# Tuning a minibinder against a bacterial SRPBCC protein

The target is a bacterial SRPBCC domain-containing protein, possibly represented here by a single domain. Its binding site combines aromatic and aliphatic side chains from strands with nearby helices and loops that carry several acidic residues.

Target sequence: MLKVADQISINAPIHKIWDILTNPKFIKEWDDIPENNSGEFLRLNSVIEWEGHAKMVVTEFDELKTLKLNLFLPKAKLDPSEYDVSYQYTLTQNENIVLKFEIGDFSPLPNAEDYHESTIEWLETAKVKIKELAES

Starting minibinder, 67 residues: QRRETREEREEREAKEARKLRRRAARELAREYRRKHGRGAGPPFAELIKVPQMDLAELEALLERLAQ

Every structure and binding outcome here is a computed prediction, not a measurement. Each candidate is built from and compared with the parent sequence, the best design so far. Substitutions always refer to the binder.

At the start, the binder's first helix faces target D114 and E117, while its second lies against target W50, Y115 and W122.

## 1. R22E+A40V

For R22E+A40V, the predicted outcome is a loss of affinity. Binder R22, in the first helix, grazes target D114 and E117, whereas glutamate makes no lasting contact, perhaps because like charges repel. In the binder's loop, V40 only brushes target T125, and neighboring G41 loses its backbone hydrogen bond to target K129. Either substitution could be responsible, and neither is kept.

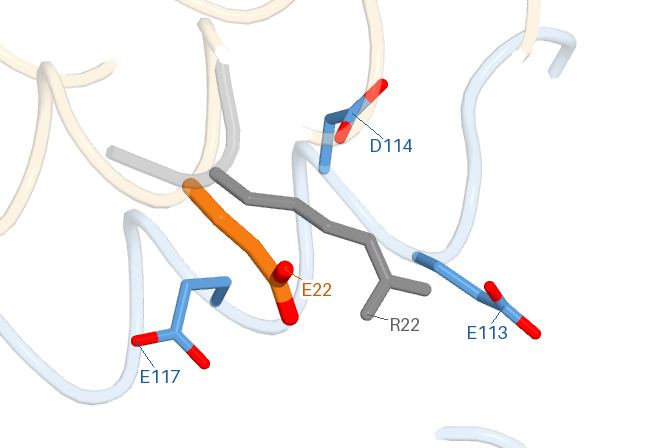
R22E near target E113, D114 and E117, with the old side chain in gray, the new one in orange and target residues in blue. Dashes in these pictures mark polar contacts in a single prediction; the text follows the consensus of the predictions, so the two can differ.

## 2. R21A+P51K

Relative to the parent sequence, R21A+P51K makes the predicted interaction far weaker. In the parent, first-helix R21 forms a salt bridge with target D114, and second-helix P51 rests against target D114, Y115 and S118. The candidate cannot be placed reliably, so lost charge pairing and disturbed packing are only possible explanations. The parent stays.

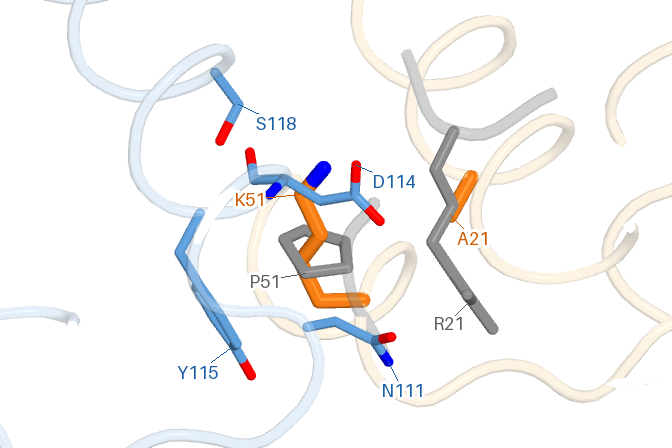
R21A+P51K with target N111, D114, Y115 and S118.

## 3. F44L

Applied to this binder, F44L is predicted to yield tighter binding. In the second helix, phenylalanine contacts target W50, A54, M56, Y87 and W122. Leucine keeps the last three and the backbone hydrogen bond to target D31.

Elsewhere, binder R21 gains a hydrogen bond to target N111 and binder A45 a backbone bond to target H53, although binder G41 and L47 lose their backbone bonds. The smaller side chain may let the helix settle more favorably. F44L joins the parent sequence.

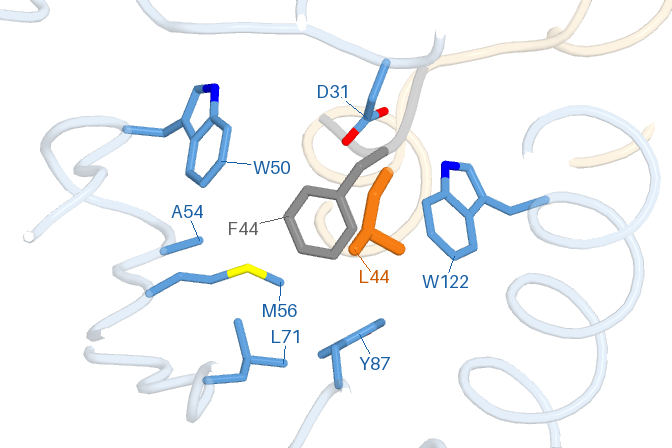
F44L among target D31, W50, A54, M56, L71, Y87 and W122.

## 4. R22Y+K49L

The predicted outcome of R22Y+K49L is a large loss of affinity. Binder R22 now has a salt bridge to target E117, which tyrosine trades for packing against target D114. In the binder's second helix, L49 keeps lysine's contact with target H53 and adds target W50, but both hydrogen bonds gained with F44L disappear. Extra packing seemingly fails to repay the lost polar contacts, and the pair is dropped.

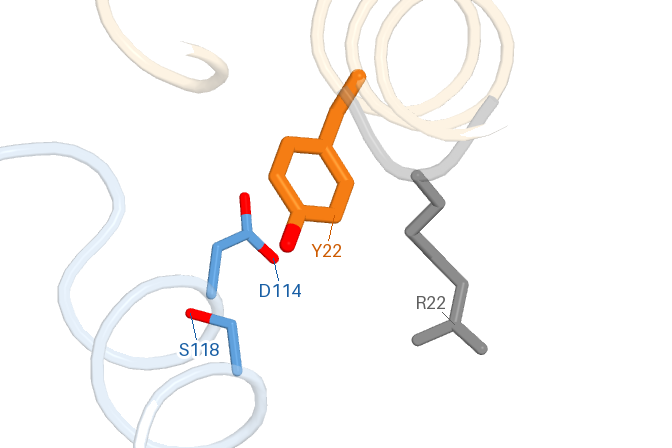
R22Y near target D114 and S118, with the old binder laid onto the new pose.

## 5. R21H+R22L

Compared with the parent sequence, R21H+R22L weakens the modelled interaction. Binder H21 hydrogen-bonds to target D114 but lacks arginine's salt bridge there and its reach to target N111. Binder L22 merely skims target E117, its former salt-bridge partner. Removing two positive charges opposite an acidic helix is the likely cost, so both arginines remain.

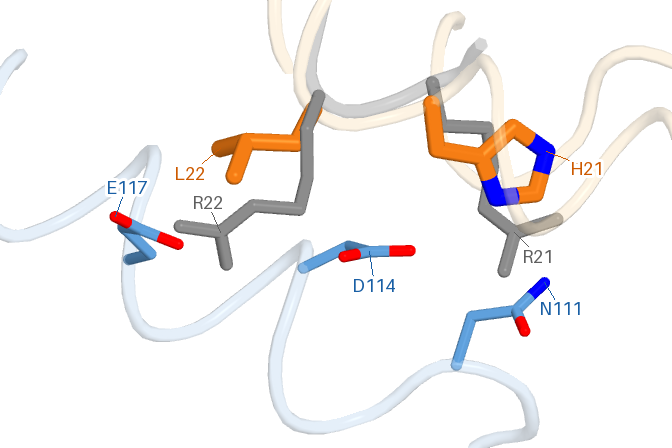
R21H+R22L opposite target N111, D114 and E117.

## 6. R21Y+R22K

Introducing R21Y+R22K is expected to yield a much looser binder. Lysine preserves the salt bridge to target E117. Tyrosine hydrogen-bonds to target S118 and the D114 backbone, but gives up the D114 salt bridge and the N111 contacts. This points toward binder position 21, although the pair does not isolate it. Neither substitution is retained.

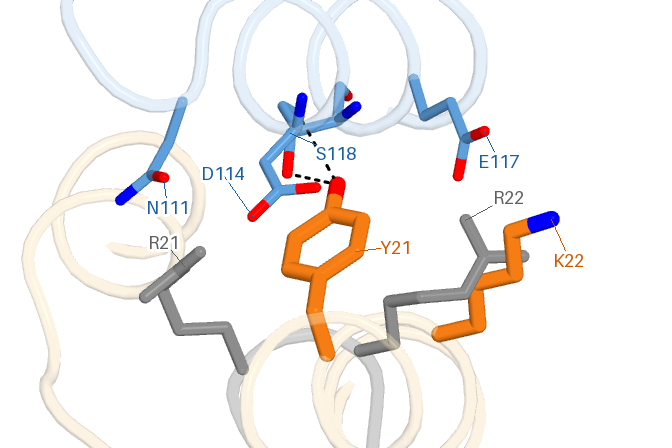
R21Y+R22K beside target N111, D114, E117 and S118.

## 7. R21E

For R21E, the computed outcome is a large loss of affinity. Binder R21 links target N111 and D114, and with glutamate there, no dependable bound arrangement emerges. This single substitution shows that the position matters, plausibly because an acid would repel target D114 where arginine attracts it. R21 stays.

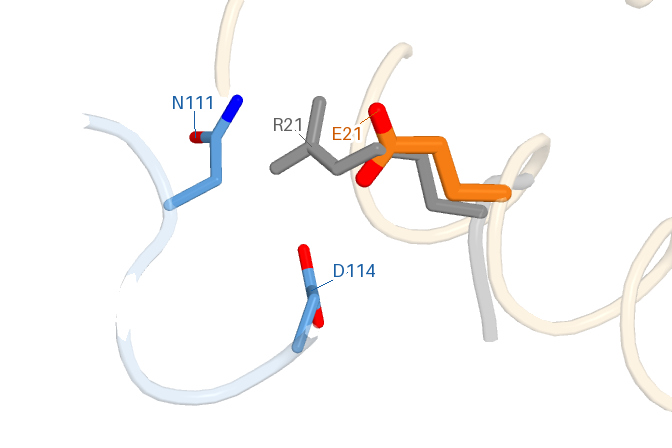
R21E near target N111 and D114, with the candidate laid onto the parent's pose.

## 8. P43Y+L44A

Relative to the parent sequence, P43Y+L44A makes predicted binding far weaker. Binder P43, in the loop before the second helix, sits against target D31 and D32, while binder L44 meets target M56, Y87 and W122. The candidate's placement is too uncertain to give new contacts. Losing proline's rigidity, adding a bulky ring or shortening leucine could each contribute. The pair is discarded.

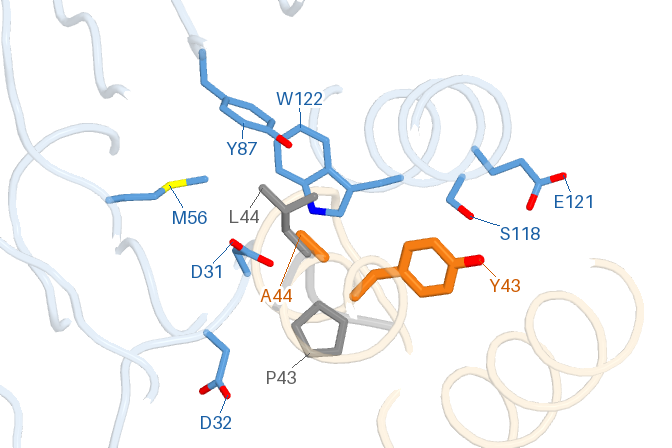
P43Y+L44A laid onto the parent's pose, near target residues including D31, D32, M56, Y87 and W122.

## 9. Q52R

Applied to the parent sequence, Q52R is predicted to yield a looser binder. In this parent, second-helix Q52 only lightly touches the target around H53 and K75. Arginine adds hydrogen bonds to target H53 and packing against target Y115. These gains do not explain the result, a reminder that more contacts need not mean a better design. Glutamine is retained.

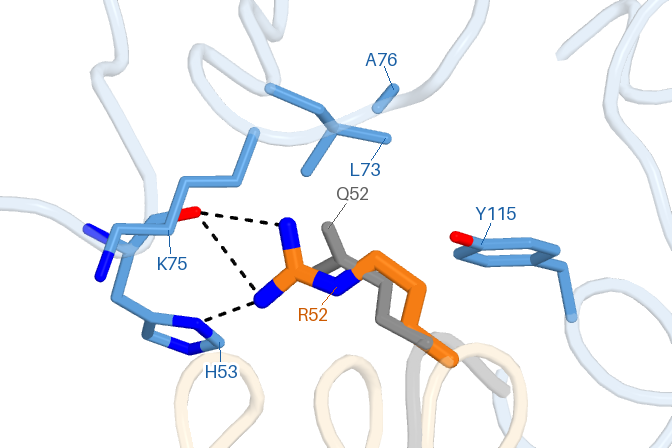
Q52R with target H53, L73, K75, A76 and Y115.

## 10. R38P

The predicted outcome of R38P is essentially no change in affinity. Neither side chain at this binder loop position has a lasting contact with the target, which may explain the tolerance. A salt bridge appears between binder R18 and target E113 without evident benefit, and the parent stays.

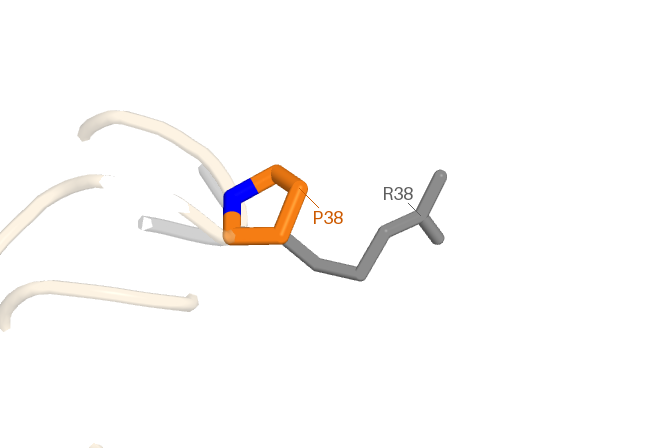
R38P, with no target residue close enough to draw.

## 11. H36Y+P51I

Compared with the parent sequence, H36Y+P51I strengthens the predicted interaction. Binder position 36, in the first helix, makes no sustained target contact before or after. Binder I51 keeps proline's backbone hydrogen bond to target N111 and its packing against target D114 and Y115, and adds packing against N111. Binder R18 also gains a salt bridge to target D114.

Isoleucine may fill this surface better, but neither substitution is tested alone. Both join F44L in the parent sequence.

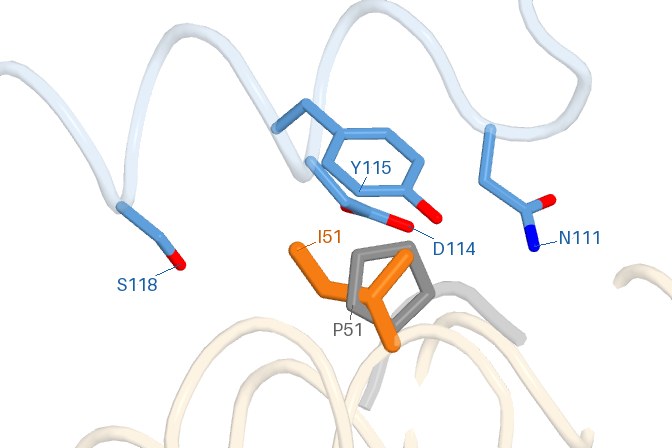
P51I against target N111, D114, Y115 and S118.

## 12. R3P+R23Q

Introducing R3P+R23Q yields a binder predicted to be about equivalent to the parent sequence. Binder position 3 lies in the N-terminal loop and position 23 in the first helix, and neither engages the target before or after. These arginines appear dispensable, probably because they lack target partners. The pair is not carried forward.

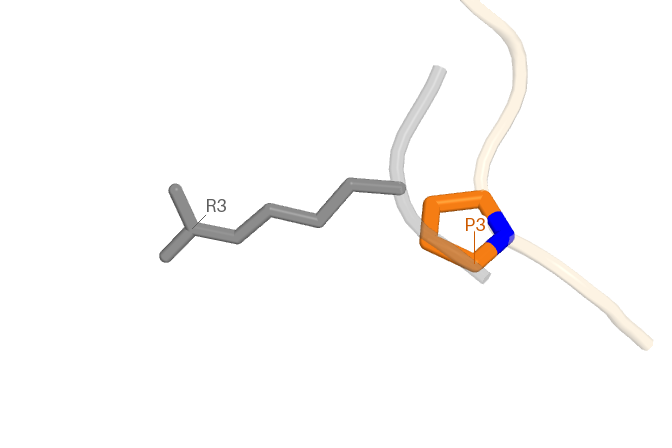
R3P, with no target residue near enough to show.

## 13. A45G

For A45G, the computed outcome is little change in affinity. Binder A45, in the second helix, rests on target W50 and forms a backbone hydrogen bond to target H53. Glycine retains only a glancing contact with W50. New contacts from binder L44 to target M56 and binder Q52 to target H53 may compensate. The parent keeps alanine.

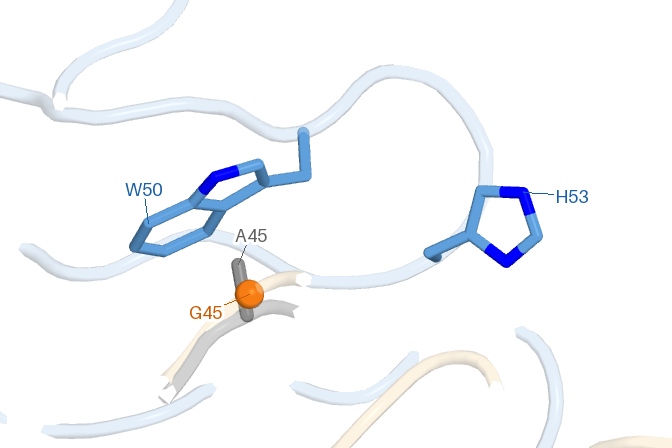
A45G beside target W50 and H53.

## 14. L44S

Relative to the parent sequence, L44S makes the modelled interaction neither clearly stronger nor weaker. Serine loses leucine's packing against target Y87 but still meets target W122, and it adds a second hydrogen bond to target D31. That polar gain may offset the lost packing, suggesting that hydrophobic bulk is not essential here. Leucine remains.

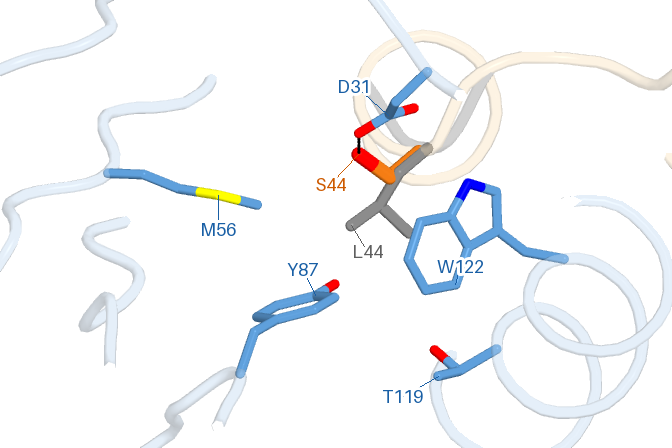
L44S among target D31, M56, Y87, T119 and W122.

## 15. R21P+A45L

Applied to this binder, R21P+A45L is expected to yield looser binding. Proline, which can distort helices, loses arginine's bonds to target N111 and D114. Leucine still contacts target W50 but lacks the backbone bond to target H53. Binder R22 picks up a salt bridge to target D114 as binder R18 loses one, and binder I51 loses its backbone bond to target N111. The two substitutions cannot be judged separately, and both are dropped.

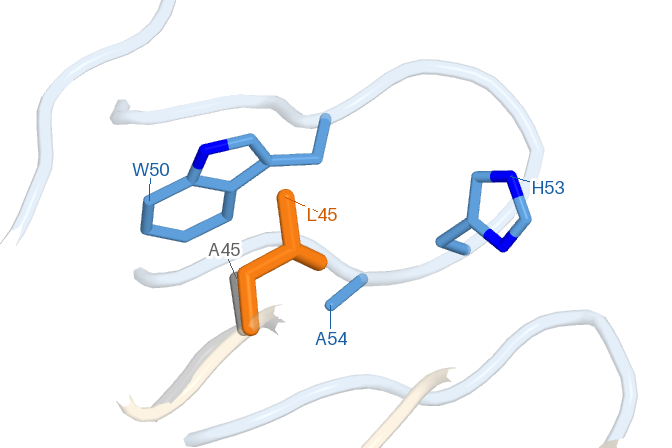
A45L near target W50, H53 and A54.

## 16. R18N+Q52M

The predicted outcome of R18N+Q52M is a large loss of affinity. In the parent, first-helix R18 forms salt bridges with target E113 and D114, and binder Q52 hydrogen-bonds to the backbone of target H53. Asparagine lacks the charge and methionine the amide for these roles. Either loss could matter, but the candidate gives no trustworthy complex to inspect. The parent stays.

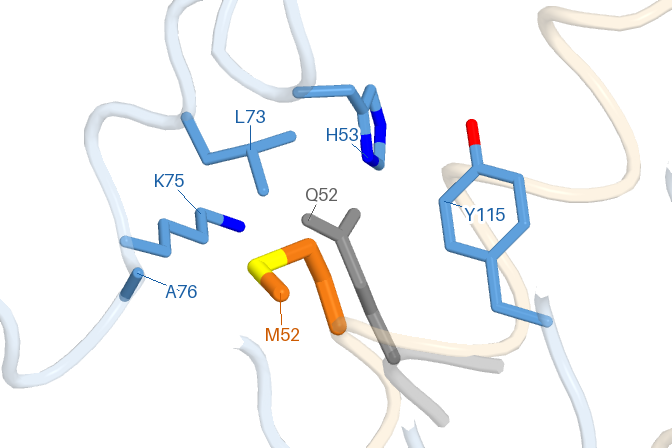
Q52M with target H53, L73, K75, A76 and Y115.

## What the target wants from a binder

The best design carries H36Y+F44L+P51I. It has a confidently modelled interface and is predicted to bind far better than the start.

Final sequence: QRRETREEREEREAKEARKLRRRAARELAREYRRKYGRGAGPPLAELIKVIQMDLAELEALLERLAQ

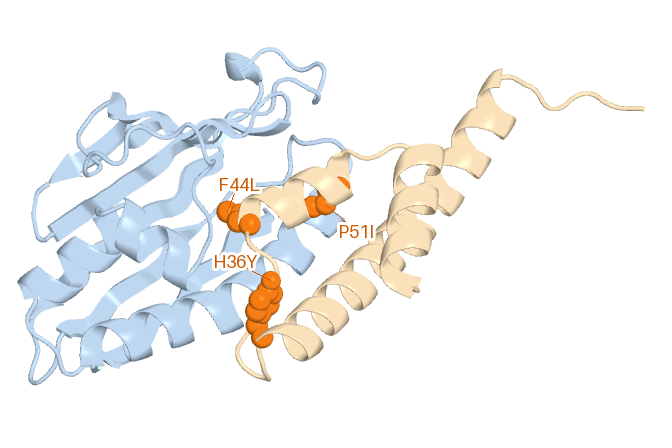
The final complex, with the target in pale blue, the binder in pale orange and side chains that differ from the start as orange spheres.

The predictions favor positive charge opposite target E113, D114 and E117, supplied by binder R18, R21 and R22. The evidence is clearest for R21, which also reaches target N111. Every candidate replacing it fares worse, although only the charge reversal is tested alone.

Along the binder's second helix, they favor fit over bulk. Beside target Y87 and W122, leucine at binder position 44 outperforms phenylalanine, and a hydrogen-bonding serine does about as well as leucine. Isoleucine at binder position 51, introduced together with H36Y, appears to suit target N111, D114 and Y115. Binder position 45 accepts alanine or glycine, and position 52 prefers glutamine to arginine. Binder P43, L47, I48 and K49 supply further packing, though none is varied alone.

The predictions argue against removing the interface arginines or placing acids opposite the target's acidic helix. Replacing binder R3, R23 or R38, which lack target partners, offers no expected gain in the candidates tried.